Q: The target is an ESX-1 secretion-associated protein from Streptosporangiaceae: MAESAELLRQAEGKELLADRFEGYVQNLETVFERIRVDTPVDGPVWTGSAARRFESDAVQRRSDLTRLVEQCREAAGNLRRTASRLREQADFSRTPL

The starting minibinder is: EVPALKRLLEETEEYIAKTEEGIRSFNKMLKLVRDEMAKNAGDPNLDDEKEPIRIVKEIKARAIELRGLFQDFYAQVFPLYEEAKAEEAAASGQ

Where do they meet?

A: Two binder helices lie along a largely helical site. The target offers a hydrophobic stretch, including Phe21, Tyr24, Leu28, Phe32, Trp46, Phe54 and Leu68, with charged residues around it. All structures and binding outcomes here come from computation rather than experiment. Each round alters the binder and is compared with the baseline, the best design so far.

Q: What do Glu49Gly and Ile59Tyr do together?

A: Predicted binding is far weaker. In the binder's second helix, Glu49 forms a salt bridge with target Lys14, and Ile59 rests against target Leu68. The variant cannot be placed reliably, so lost charge pairing and crowding are only possible explanations.

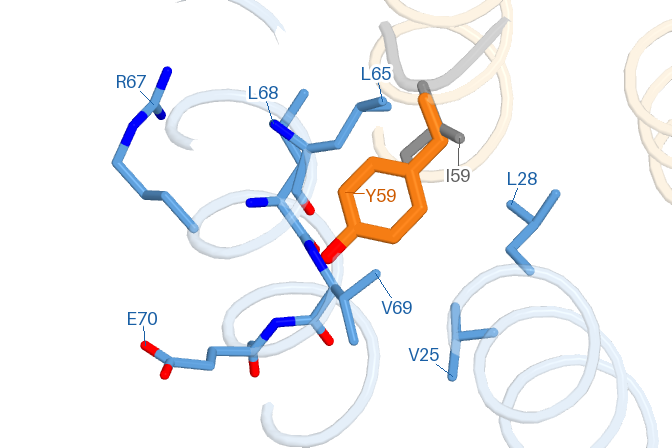
Ile59Tyr is overlaid on the baseline pose near target Leu28 and Leu68, with the old side chain gray, the new one orange and target residues blue. The close-ups each come from a single predicted structure, whose polar contacts are dashed; the description keeps to bonds found in a majority of the models.

Q: And Ile59Ala alone?

A: It also comes out far behind in the prediction, with no dependable binding arrangement. The starting design may rely on isoleucine's bulk against target Leu68.

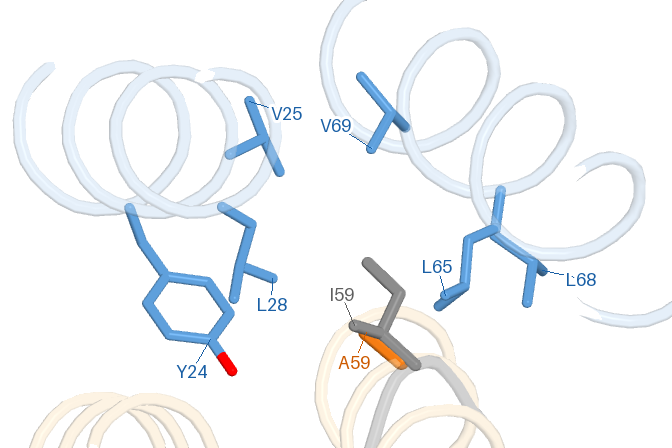
Ile59Ala is overlaid on the baseline pose near target Leu28, Leu65 and Leu68.

Q: How does Val56Ile fare?

A: It is a poorer predicted binder. Either side chain reaches from the second helix to target Phe21 and Tyr24, but binder Val33 loses target Phe21 and binder Ile55 loses target Leu68. Although binder Ile59 gains target Leu28, the extra carbon seems to disturb a close fit.

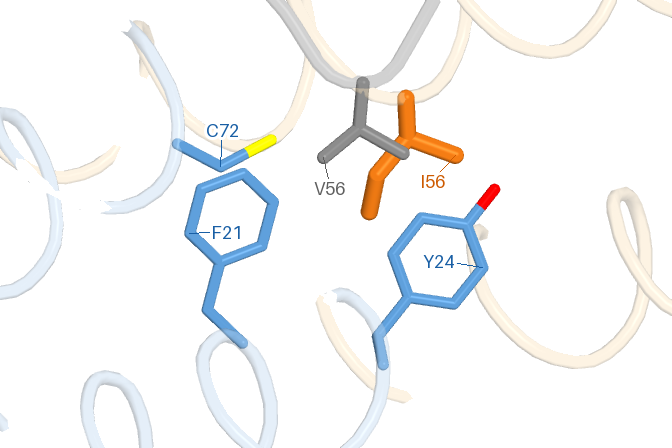
Val56Ile is shown beside target Phe21, Tyr24 and Cys72.

Q: What about Leu32Tyr with Val56Tyr?

A: The pair is predicted to be strongly deleterious. Leu32, in the binder's first helix, lies against target Arg20 in the baseline, but the variant's placement is too uncertain for comparison. Crowding at binder position 56 would fit the isoleucine result, though neither tyrosine is tested alone.

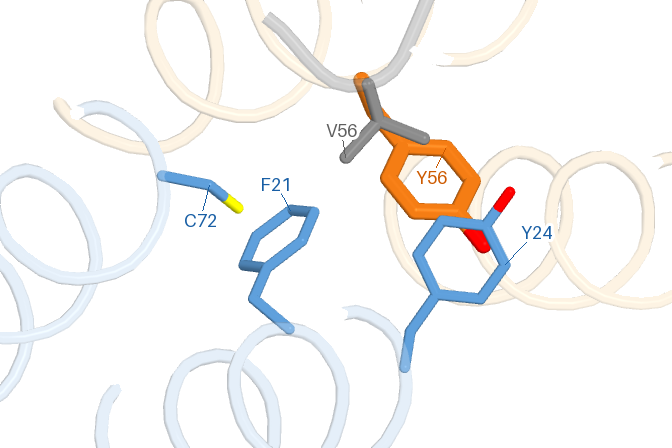
Val56Tyr is overlaid on the baseline pose beside target Phe21 and Tyr24.

Q: What happens with Ser25Ile?

A: Predicted binding is much stronger, and this becomes the baseline. The serine, in the first helix, only grazes target Tyr24 and Asn27, whereas isoleucine settles against both and reaches target Leu28. Neighboring binder Phe26 also gains target Leu28 and Phe32. The larger, nonpolar side chain probably buries hydrophobic surface that serine leaves poorly covered.

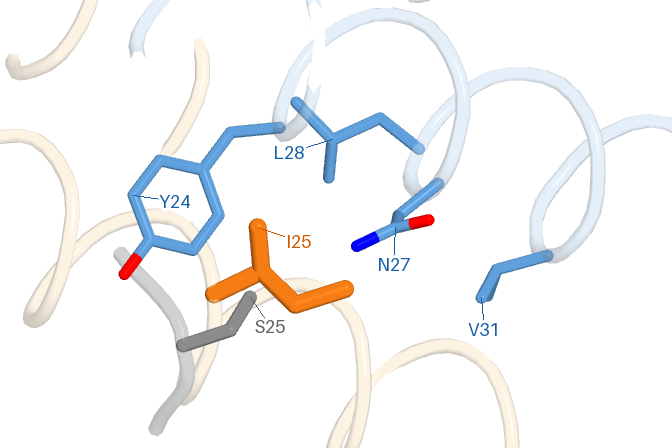
Ser25Ile is shown with target Tyr24, Asn27 and Leu28.

Q: And Pro52Met?

A: It comes out ahead in the prediction and joins Ile25 in the baseline. Proline, in the second helix, contacts target Phe21 and Ala75; methionine keeps those and extends to target Ala76 and Leu79. Its flexible chain plausibly fills this patch better, and replacing proline may also help the helix.

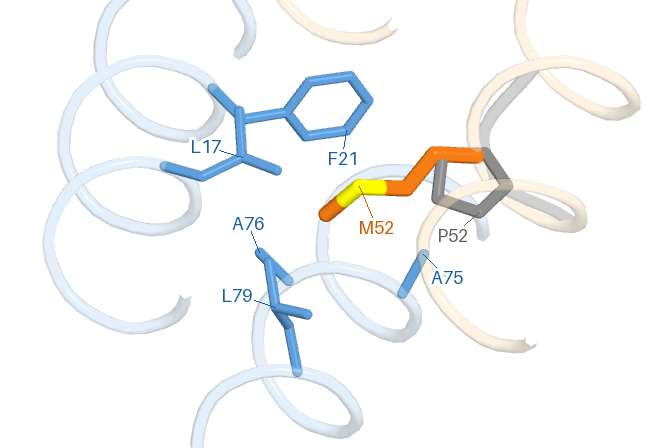
Pro52Met is shown among target Phe21, Ala75, Ala76 and Leu79.

Q: What does Glu36Lys do?

A: The substitution is predicted to be neutral and is not kept. Both side chains lean from the first helix onto target Leu17, suggesting that charge matters little to this contact.

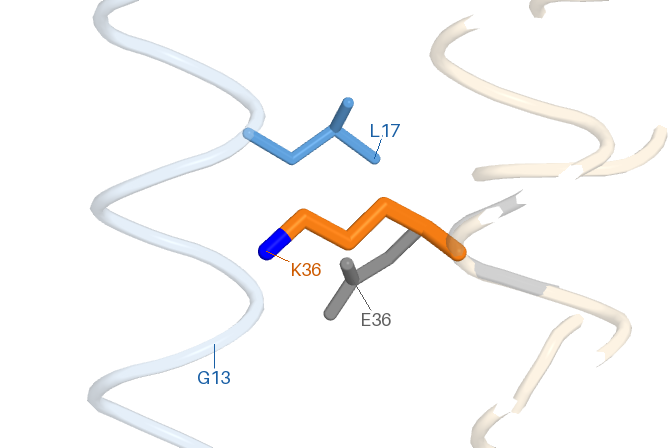
Glu36Lys is shown near target Gly13 and Leu17.

Q: How about Met52Tyr with Leu66Val?

A: This is a far poorer predicted binder. Tyrosine retains target Phe21 and Ala75 but gives up Ala76 and Leu79. Further along the second helix, valine keeps target Arg61 and trades Ala58 for Leu65. A rigid ring may fit less well than methionine, but either substitution could be responsible.

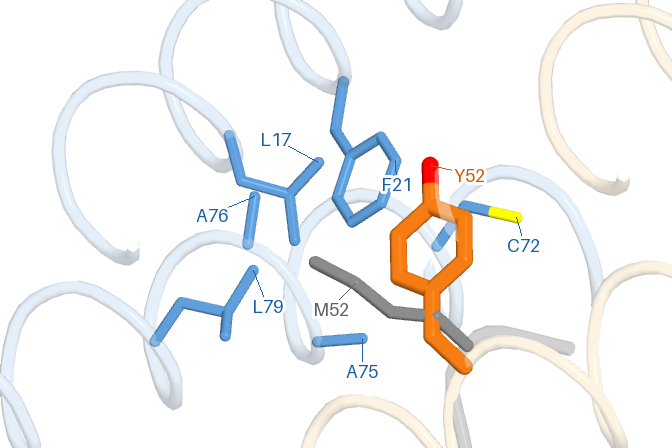
Met52Tyr is shown with target Phe21, Ala75, Ala76 and Leu79.

Q: And Glu58Trp?

A: Predicted binding is about the same, so glutamate stays. From the second helix, either residue contacts target Leu68, and the large ring finds no additional partner.

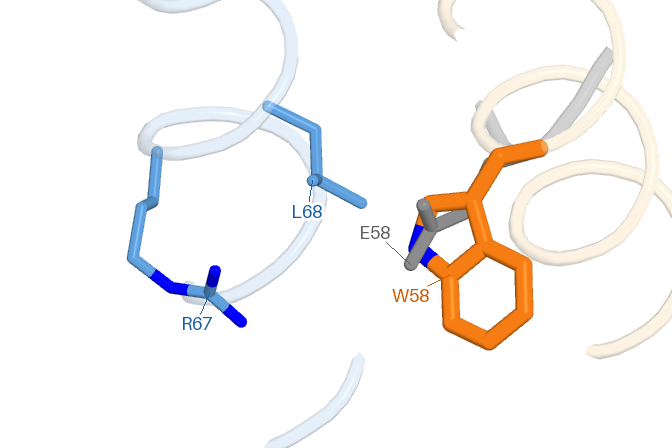
Glu58Trp is shown beside target Arg67 and Leu68.

Q: What comes of Lys18Leu?

A: It comes out level in the prediction and is set aside. Leucine keeps this first-helix position against target Val31, Arg34 and Ile35. It also removes a positive charge near that arginine, so any repulsion there appears to cost little.

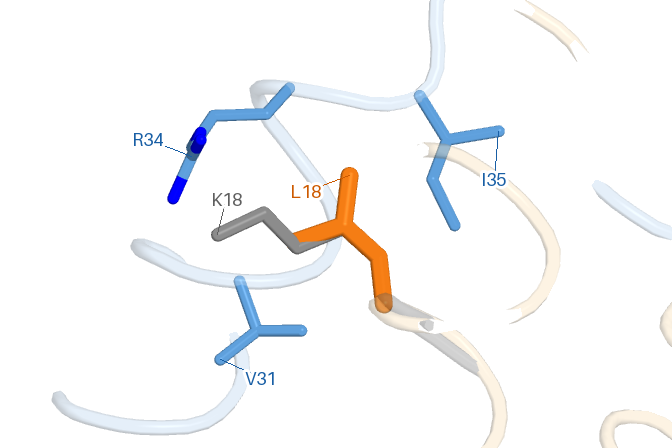
Lys18Leu is shown with target Val31, Arg34 and Ile35.

Q: What about the round with Asp43Thr and Phe73Val?

A: The pair is predicted to be neutral, leaving the baseline unchanged. In the binder's loop, aspartate rests on target Gln10, while threonine only skims target Glu6 and Gln10. In the second helix, valine still meets target Trp46 and Phe54, so those contacts do not seem to require phenylalanine's ring.

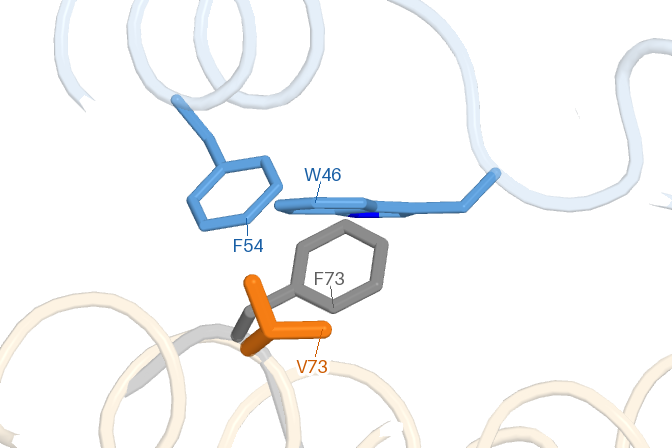
Phe73Val is shown beside target Trp46 and Phe54.

Q: And Leu5Val with Asp43Tyr?

A: Predicted binding hardly changes, and neither is kept. Shortening Leu5 in the binder's first helix loses its contact with target Val45. The tyrosine keeps target Gln10 and adds a hydrogen bond to target Glu6. The effects may cancel, or both may be small.

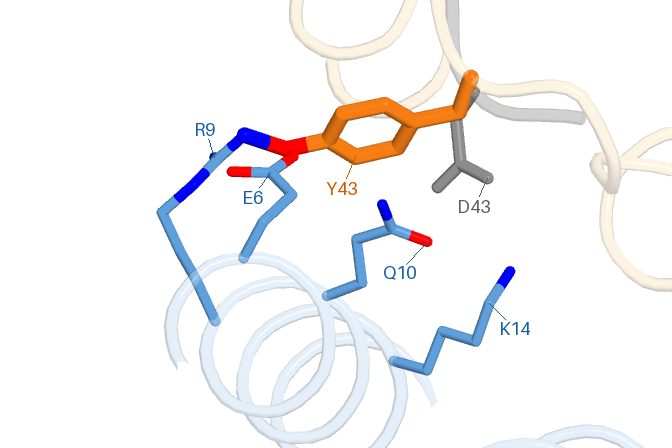
Asp43Tyr is shown near target Glu6 and Gln10.

Q: How do Ile59Ala and Phe73Lys fare together?

A: They make a better predicted binder, and both enter the baseline. Alanine still touches target Leu68. Lysine preserves the contacts with target Trp46 and Phe54 and adds a salt bridge to target Asp42, as suits a hydrocarbon chain with a charged tip.

That bridge may explain the gain, but this round cannot separate the substitutions. Ile59Ala alone is predicted to be very harmful in the starting design; binder Ile25, Met52 or Lys73 may now compensate for it.

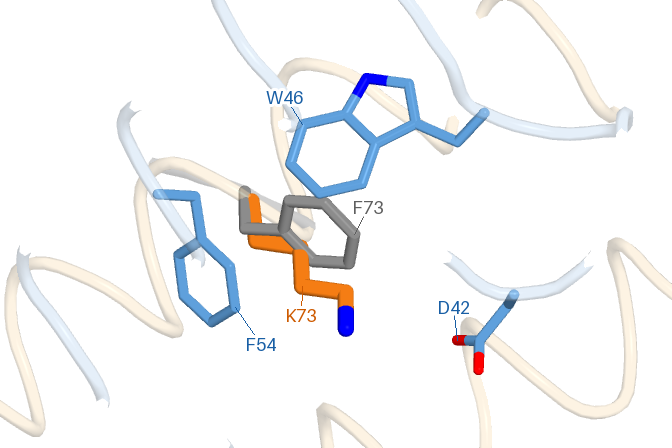
Phe73Lys is shown with target Asp42, Trp46 and Phe54.

Q: What do Glu11Ser and Tyr15Asp do?

A: They are predicted to be neutral together and are not carried forward. Both lie in the first helix. Serine removes a negative charge near target Asp42 but makes no lasting contact. Aspartate loses tyrosine's hydrogen bonds to the backbone of target Arg34 and Arg36, and binder Lys73 loses its salt bridge. The contacts do not explain why these losses cost so little, which cautions against overrating that bridge.

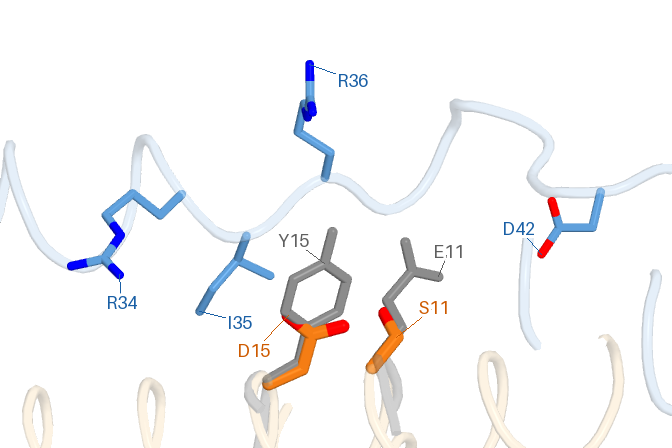
Glu11Ser and Tyr15Asp are shown near target Arg34, Ile35, Arg36 and Asp42.

Q: And Leu32Gly?

A: It roughly ties with the baseline in the prediction, so leucine stays. Leucine lies against target Leu17, Arg20 and Tyr24, while glycine merely brushes Leu17 and Arg20. Binder Val33 picks up target Leu17, perhaps offsetting the loss.

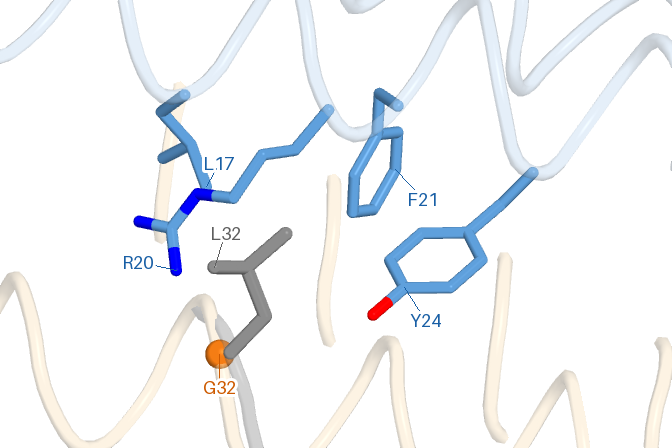
Leu32Gly is shown beside target Leu17, Arg20 and Tyr24.

Q: What happens with Glu58Val?

A: Predicted binding is essentially unchanged, and the baseline stands. Valine contacts target Leu68 just as glutamate and tryptophan do, suggesting a permissive position.

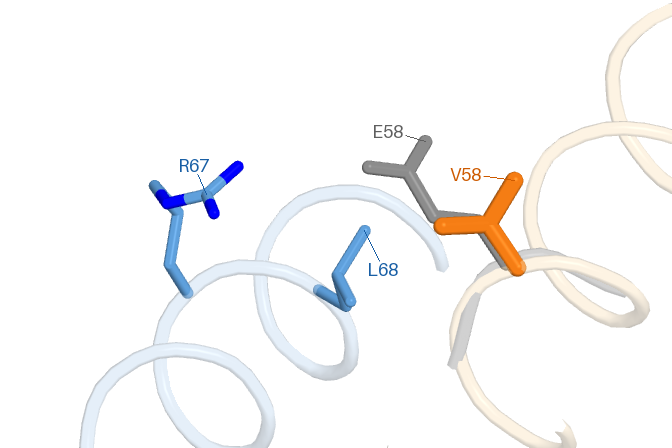
Glu58Val is shown with target Arg67 and Leu68.

Q: How about Phe26Ala?

A: It is predicted to be neutral and is not adopted. The first-helix ring contacts target Leu28, Phe32 and Leu65, whereas alanine scarcely reaches Leu28. Other binder residues may compensate, since Ala63 gains target Phe32 and Met29 gains target Val25.

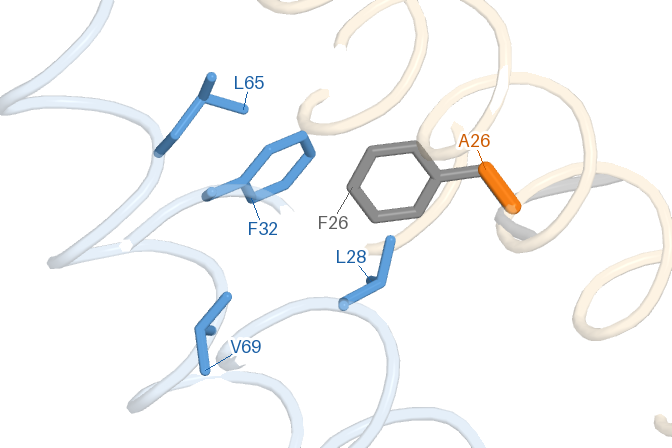
Phe26Ala is shown among target Leu28, Phe32 and Leu65.

Q: Which design is best overall?

A: The one carrying Ser25Ile, Pro52Met, Ile59Ala and Phe73Lys, with far stronger predicted binding than the start and a confidently modelled interface. Its sequence is: EVPALKRLLEETEEYIAKTEEGIRIFNKMLKLVRDEMAKNAGDPNLDDEKEMIRIVKEAKARAIELRGLFQDKYAQVFPLYEEAKAEEAAASGQ

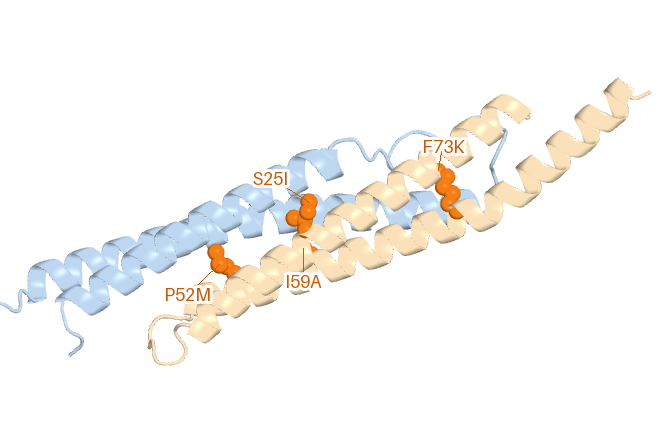
The whole final complex is shown with the target pale blue, the binder pale orange and side chains that differ from the start as orange spheres.

Q: So what does this target want from a binder?

A: The predictions chiefly favor well-fitted nonpolar side chains: isoleucine at binder position 25, against target Tyr24 and Leu28, and methionine at 52, reaching from target Phe21 to Leu79. They also favor keeping a compact valine at 56, beside target Phe21. Lysine at 73, by target Trp46 and Asp42, is favored together with alanine at 59, although shrinking 59 alone in the starting design is strongly disfavored.

They argue against extra bulk at 56. Variants with tyrosine at 52, 56 or 59 all fall far behind, but each carries a second substitution, so retaining binder Glu49, with its salt bridge to target Lys14, and binder Leu66 is also prudent. Binder positions 18, 26, 32, 36 and 58 each tolerate the substitutions tried, with no predicted gain: a residue can touch this target without being essential.